# Designing a nanobody against a Staphylococcaceae minor capsid protein

The target is a minor capsid protein from Staphylococcaceae, possibly a single domain of it: MIEDNLRLILIDNIDADMTWSVNHSTLKDDSVTVYNSGGDKPSSYEGVFESPQYQVIVKSSNYDKATDIANKIYHLLHKFSNERITVDYDTVQVDYKIYLITALHTPLLLGVNNDDVMEYSLNFKAEILKLSERLK

The starting binder is a nanobody, numbered sequentially along its chain: QVQLVESGGGLVQAGGSLRLSCAASGYTFSITSVGWYRQAPGKERELVAGIFIESGNTYYADSVKGRFTISRDNAKNTVYLQMNSLKPEDTAVYYCAATVSGGGSTIYWGQGTQVTVSS

The two are predicted to dock like this:
Amino acid sequence: MIEDNLRLILIDNIDADMTWSVNHSTLKDDSVTVYNSGGDKPSSYEGVFESPQYQVIVKSSNYDKATDIANKIYHLLHKFSNERITVDYDTVQVDYKIYLITALHTPLLLGVNNDDVMEYSLNFKAEILKLSERLK
Amino acid sequence: QVQLVESGGGLVQAGGSLRLSCAASGYTFSITSVGWYRQAPGKERELVAGIFIESGNTYYADSVKGRFTISRDNAKNTVYLQMNSLKPEDTAVYYCAATVSGGGSTIYWGQGTQVTVSS
């Protein structure tokens, strides 16, 4: 999944003691979750242009840490460009080129939940070209 | 719903030029990308050039780089493919295709326009 590659990019570039996950809710403190906000499936045609959206939720009971990580994610991904990735699906391997990732807004403070955990929402749009696919 | 209509195909001598047009109608503000594909007889359809509408980022297949230029006219909801220095190998049916926001991997195809390059 492309969102799993985004999670790996975040892990590789942000030095933080956080739980990093994709497409499922975590109730833990100190967590970052990447969600796919739109469909992202293989096509029968190579060279398909896609504009998927992703949401990143940052949670921490350390309010300064939540804010710092939210800002680091924003600055890392906003205008992130020209990256080739390989995504493994069950029966196929697909190569993509990420032309550009753009933040839809600056980090959005959702507030503090009942457990005193601060939450930020970040939303991104990507411009992605499917380069090739191969049977595994 | 989006409808695409290609035009500008025809017969041209090698070394010549053609400009293809892809006119979009319907729910056009949802279009996020437009691609030009071609299919020669007995071959699979291949992406030739593409453009992301919002950013203007473009792609060209290696076989057409430097010869073909994709562009758009937002006022007319039209995407163009300028094809210069045409070769017999460029002979194919050319299709425009569009993707839309919120549509997942759905691709809207035109009916195609024939380009024939004679030697």

All structures and binding effects described here are computed, and none has been measured.

## The CDR1 and CDR2 loops

What happens when the binder's CDR2 takes two mutations, Phe52 to Tyr and Glu54 to Asp?

Prediction: The candidate ranks worse than the starting design, which remains the baseline (the best design so far). One mutation adds a hydroxyl and the other shortens an acidic side chain. Neither design settles reliably on the target, so contacts cannot explain the difference.

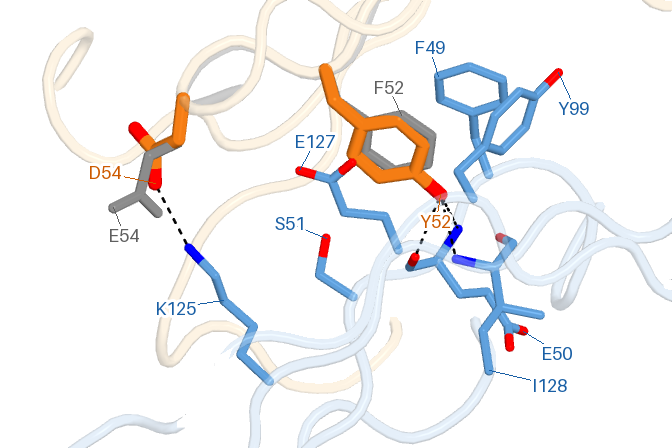
Phe52 to Tyr and Glu54 to Asp near target Phe49, Tyr99, Lys125 and Glu127, with old side chains gray, new ones orange and target residues blue. The close-ups each come from a single predicted structure, whose polar contacts are dashed; the text follows the consensus of the predictions, so the two can differ.

What is the effect of mutating Ser33 to Ala in CDR1?

Prediction: It ranks far better and becomes the baseline. The binder previously had no dependable placement, and now it docks with Ala33 against target Phe49. Removing the hydroxyl leaves a small nonpolar group, which probably suits the aromatic ring and avoids the cost of burying a polar atom.

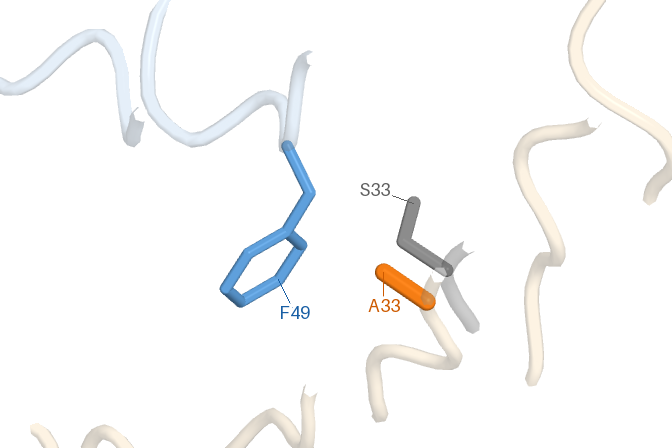
Ser33 to Ala beside target Phe49.

How does the design fare with Val34 to Lys and Gly35 to Met, just along from Ala33?

Prediction: The candidate comes out behind and is dropped. Both original residues only graze target Phe49. Met35 now packs against it, while Lys34 makes no lasting contact. Elsewhere, binder Ile107 gains target Tyr45, but binder Leu47 loses target Leu129. The added bulk may shift the binder, though the two mutations cannot be judged separately.

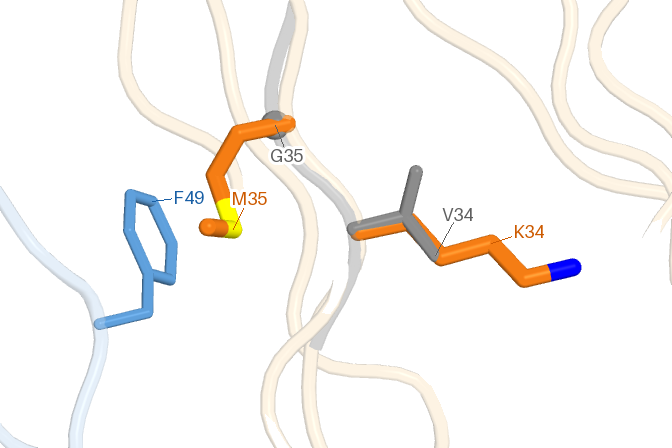
Val34 to Lys and Gly35 to Met beside target Phe49.

What does Thr32 to Gln do in CDR1?

Prediction: The predicted effect is strongly negative, so Thr32 stays. It hydrogen-bonds to target Ser51 and packs against it, whereas with Gln the binder has no reliable docking. Gln can also form hydrogen bonds, but it may be too long and flexible for a spot that a compact, branched residue fills.

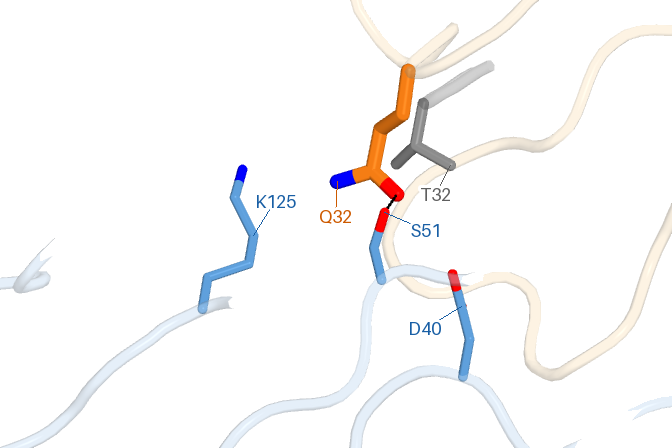
Thr32 to Gln near target Asp40, Ser51 and Lys125.

How does a candidate with Phe52 to Leu and Asn57 to Asp in CDR2 compare?

Prediction: It ranks far worse and is discarded. In the baseline, Phe52 nestles among target Phe49, Tyr99, Glu127 and Ile128, while Asn57 rests on target Tyr99 and hydrogen-bonds to Glu127. The candidate's placement is uncertain. Leu gives up the aromatic ring and Asp would put a negative charge near Glu127, so either could be responsible.

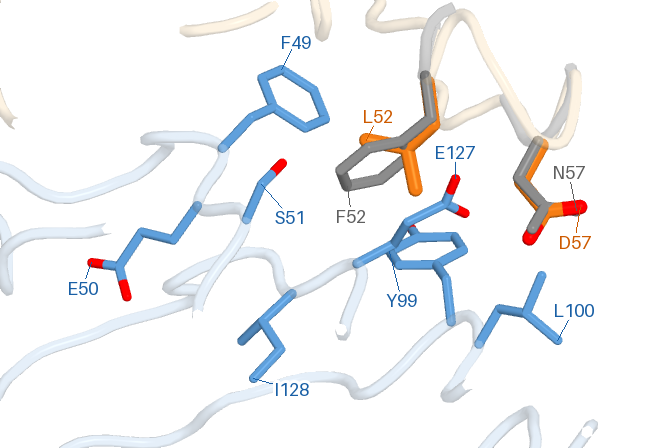
Phe52 to Leu and Asn57 to Asp, overlaid on the earlier pose near target Phe49, Tyr99, Leu100 and Glu127.

## The CDR2 and CDR3 loops

What follows from Asn57 to Ile in CDR2 together with Thr99 to Ser in CDR3?

Prediction: The pair ranks better, and both mutations enter the baseline. Ile57 gives up the hydrogen bond to target Glu127, keeps the packing on target Tyr99 and adds Leu100, a plausible nonpolar match. Binder Thr99 only brushed target Phe49, whereas Ser99 hydrogen-bonds to its backbone. Either change, or both, could account for the gain.

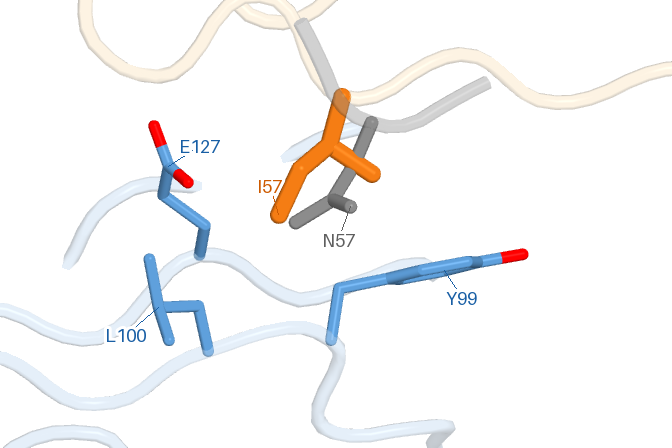
Asn57 to Ile near target Tyr99, Leu100 and Glu127.

What if the binder's Ser99 is now mutated to His?

Prediction: This comes out far behind, and Ser99 is kept. His packs on target Val48 and Phe49, but the hydrogen bond to the Phe49 backbone disappears. A small hydroxyl-bearing side chain seems to fit against this target strand better than a ring does.

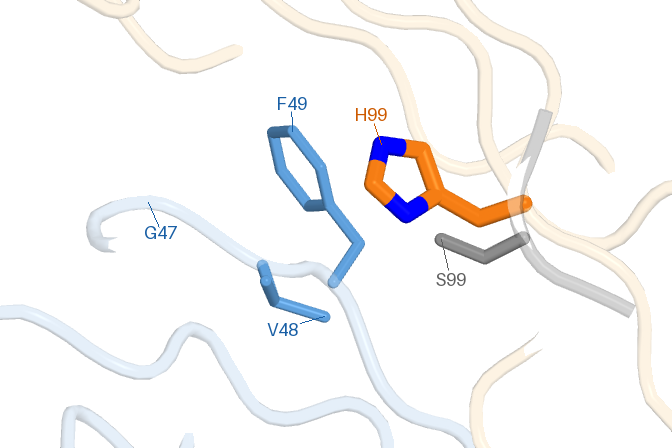
Ser99 to His near target Gly47, Val48 and Phe49.

Further along CDR3, what is the effect of Ser105 to Tyr?

Prediction: The candidate ranks far worse and is set aside. Ser105 lies at the fringe of target Lys41 and Glu50, while Tyr packs on target Pro42 and Glu50. The contacts do not explain the drop, although so large a side chain may crowd the target's loop.

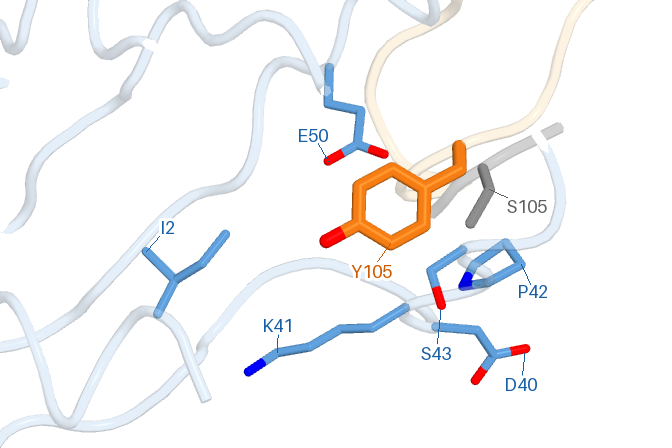
Ser105 to Tyr near target Asp40, Lys41, Pro42 and Glu50.

What about Ser105 to Ala at the same position?

Prediction: The predicted effect is neutral, and the baseline stands. The faint contacts with target Lys41 and Glu50 vanish, and Ala makes no steady ones of its own. The Ser hydroxyl apparently contributes little.

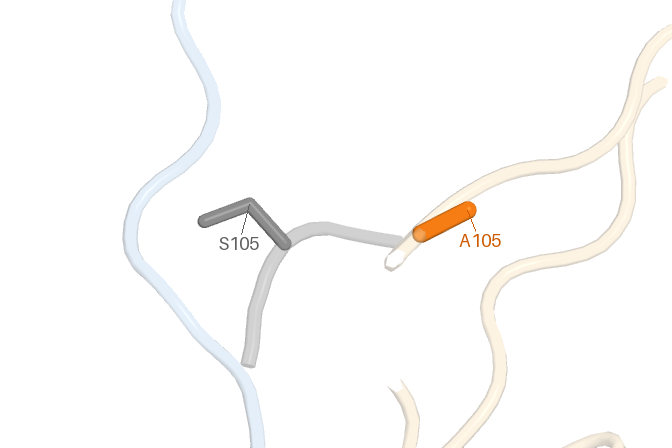
Ser105 to Ala, with the earlier binder overlaid on the new pose and no target residue close enough to draw.

## The loops around target Phe49 and Glu127

How does the binder respond to Gly35 to Pro at the end of CDR1 and Phe52 to Met in CDR2?

Prediction: It ranks far worse, and neither mutation is kept. Gly35 lightly touched target Phe49, and Phe52 packed on target Phe49, Tyr99, Glu127 and Ile128, but the candidate no longer docks convincingly. Pro could distort the binder's backbone, and flexible Met may be a poor substitute for a flat ring. Their shares are unknown.

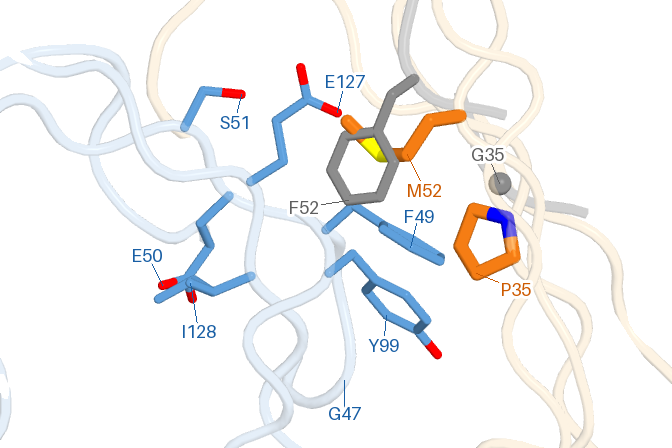
Gly35 to Pro and Phe52 to Met near target Gly47, Phe49, Tyr99 and Glu127.

What comes of Val34 to Pro in CDR1 with Ser55 to Asn in CDR2?

Prediction: The effect is strongly negative, leaving the baseline as it was. Val34 had only slight contact with target Phe49, while Ser55 hydrogen-bonded to target Glu127. The candidate has no trustworthy placement. Pro removes a backbone hydrogen-bond donor and Asn changes the reach of the polar group, so either might unsettle the fit.

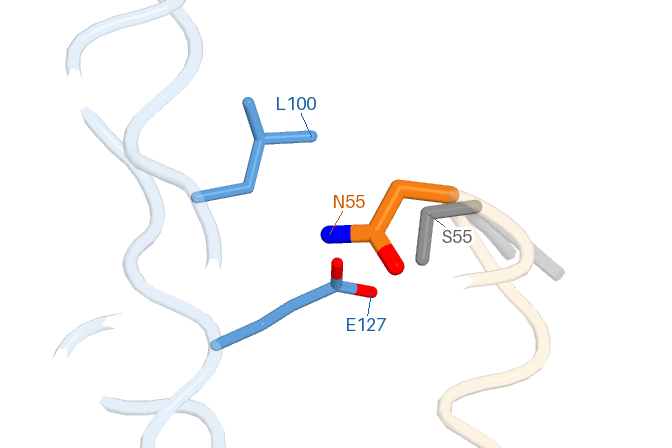
Ser55 to Asn, overlaid on the earlier pose near target Leu100 and Glu127.

## CDR3 and the flanks of the interface

Where does Ser105 to His leave the design?

Prediction: It ranks about level with the baseline and is not adopted. His packs on target Lys41, which Ser only skimmed along with Glu50. Since this ring is tolerated, the penalty for Tyr probably reflects its greater length or particular shape.

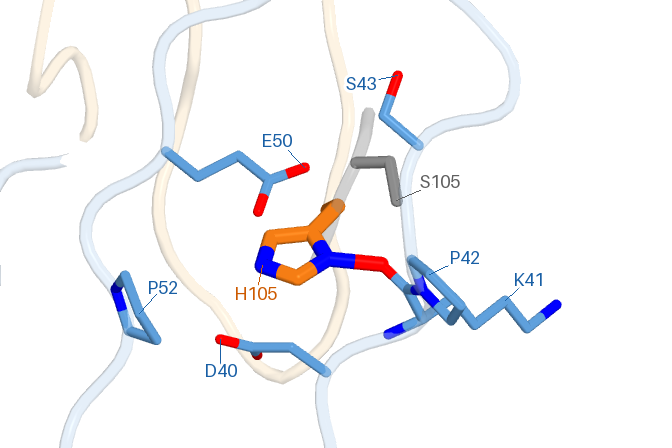
Ser105 to His near target Asp40, Lys41, Pro42 and Glu50.

What happens with Ser99 to Thr and Ile107 to Val, both in the binder's CDR3?

Prediction: The candidate comes out even, so the baseline stays. Thr99 keeps the hydrogen bond to the backbone of target Phe49 and also packs on that residue. The shorter Val107 only just reaches target Val48, where Ile packed. Small effects may cancel, but Thr can evidently make the same bond as Ser in this setting.

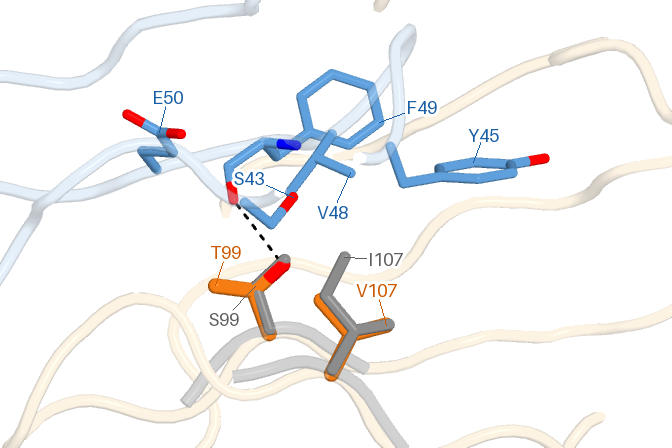
Ser99 to Thr and Ile107 to Val near target Tyr45, Val48 and Phe49.

How does the design fare with Thr32 to Val in CDR1 and Glu54 to Ser in CDR2?

Prediction: It comes out ahead and becomes the baseline. Thr32 now packs on target Ser51 without its earlier hydrogen bond, and the similarly shaped Val keeps that packing. Ser54 replaces a salt bridge to target Lys125 with a hydrogen bond. Removing an acid near target Glu127 may offset the lost charge pair, but neither mutation can take the credit alone.

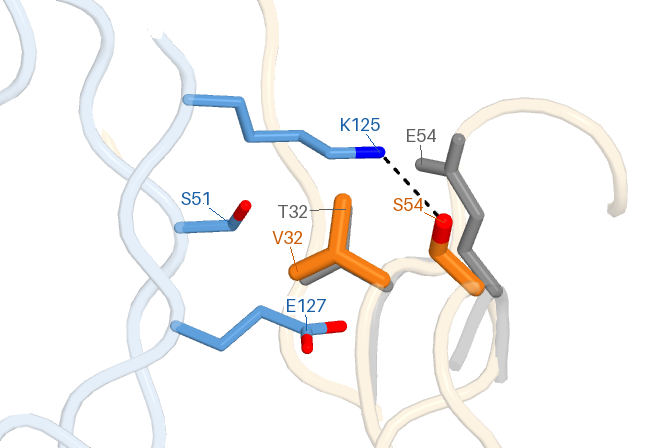
Thr32 to Val and Glu54 to Ser near target Ser51, Lys125 and Glu127.

What do Ser101 to Thr and Ser105 to Thr do in CDR3?

Prediction: The ranking is essentially unchanged, and both serines stay. Binder position 101 has no persistent target contact with either side chain. Ser105 rests on target Asp40 in this baseline, while Thr105 rests on Glu50. Such easy switching of partners suggests a loosely held edge.

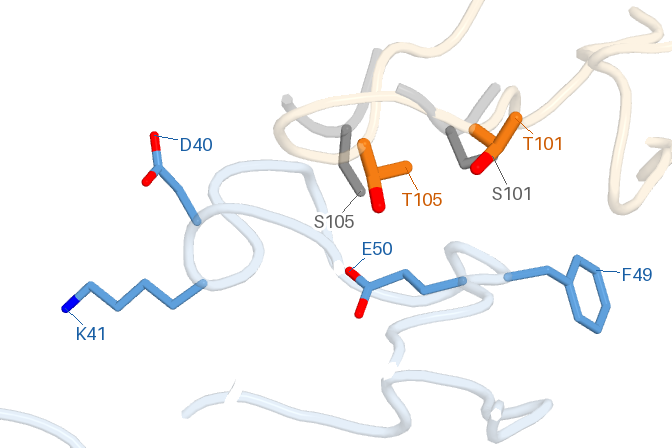
Ser101 to Thr and Ser105 to Thr near target Asp40, Lys41, Phe49 and Glu50.

## The contacts on either side of target Phe49

What is the result of Phe52 to Ile in CDR2 with Ser105 to Asn in CDR3?

Prediction: The candidate falls far behind and is not kept. Phe52 packed on target Phe49, Tyr99, Glu127 and Ile128, and Ser105 on target Asp40, but the new docking is unreliable. Position 105 has accepted Ala, His and Thr, so the lost ring is the likelier cause, though Asn is untested alone.

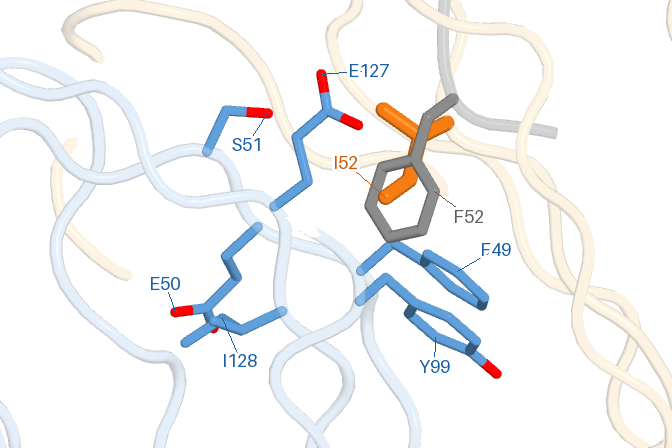
Phe52 to Ile near target Phe49, Tyr99, Glu127 and Ile128.

What does Phe52 to Leu do by itself?

Prediction: It ranks far worse, so Phe52 remains. With no other mutation, the binder loses its well-defined position against target Phe49, Tyr99, Glu127 and Ile128. Leu is hydrophobic too, which suggests that this spot needs the breadth and flatness of the Phe ring.

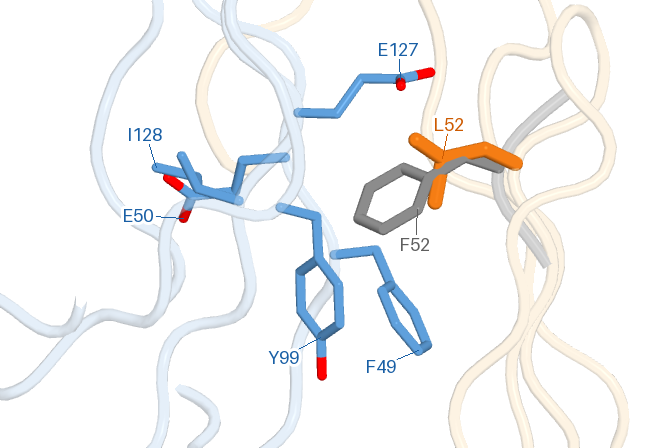
Phe52 to Leu, overlaid on the earlier pose near target Phe49, Tyr99, Glu127 and Ile128.

How does Ser99 to His fare in a binder that now carries Val32 and Ser54?

Prediction: The effect is negative, though less severe than before, and the baseline holds. His packs on target Gly47, Val48 and Phe49 but again forfeits the hydrogen bond to the Phe49 backbone. Binder Ser55 also loses its backbone hydrogen bond to target Glu127, hinting that the larger residue disturbs the fit across the interface.

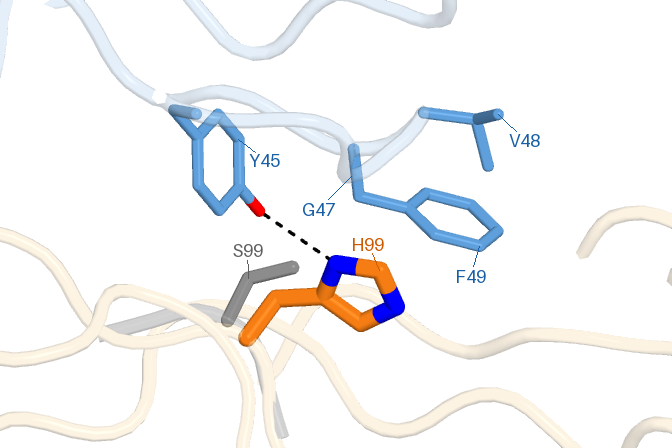
Ser99 to His near target Tyr45, Gly47, Val48 and Phe49.

## The whole interface

The best design carries Thr32 to Val, Ser33 to Ala, Glu54 to Ser, Asn57 to Ile and Thr99 to Ser. It ranks far better than the start, and its predicted interface is moderately confident.

Its sequence is: QVQLVESGGGLVQAGGSLRLSCAASGYTFSIVAVGWYRQAPGKERELVAGIFISSGITYYADSVKGRFTISRDNAKNTVYLQMNSLKPEDTAVYYCAASVSGGGSTIYWGQGTQVTVSS

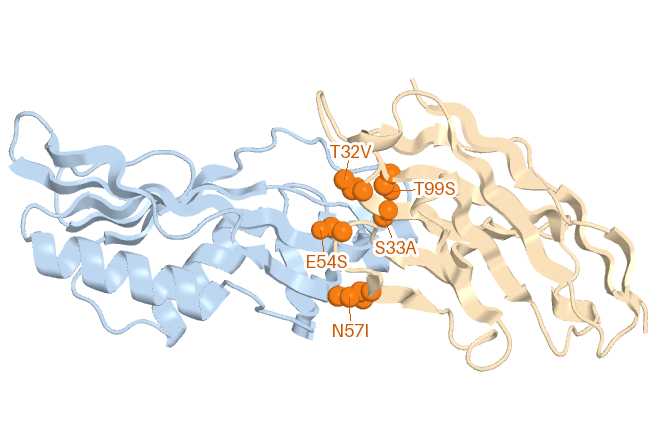
The final complex, with the target pale blue, the binder pale orange and side chains that differ from the start shown as orange spheres.

The predictions favor a binder that surrounds target Phe49 with nonpolar side chains: a small Ala at 33, Phe at 52, framework Leu47 and Tyr59. Binder Phe52 also reaches target Tyr99, Glu127 and Ile128, while binder Leu47 and Tyr59 cover target Leu129. Compact branched residues suit the margins, with binder Val32 on target Ser51, Ile57 on target Tyr99 and Leu100, and Ile107 on target Val48.

Hydroxyl groups supply the favored polar contacts. Binder Ser54 bonds to target Lys125, Ser55 to target Glu127, Ser or Thr at 99 to the backbone of target Phe49, and framework Tyr37 to the backbone of target Gly47. Binder positions 101 and 105 appear to offer little gain.

The predictions argue against Leu at binder position 52, Gln at 32, His at 99 and Tyr at 105. Met or Ile at 52, and Pro or long side chains at 34 and 35, also look risky, though each was tried only alongside another mutation. Extra packing is not favored for its own sake, especially when it displaces a hydrogen bond to the target's backbone.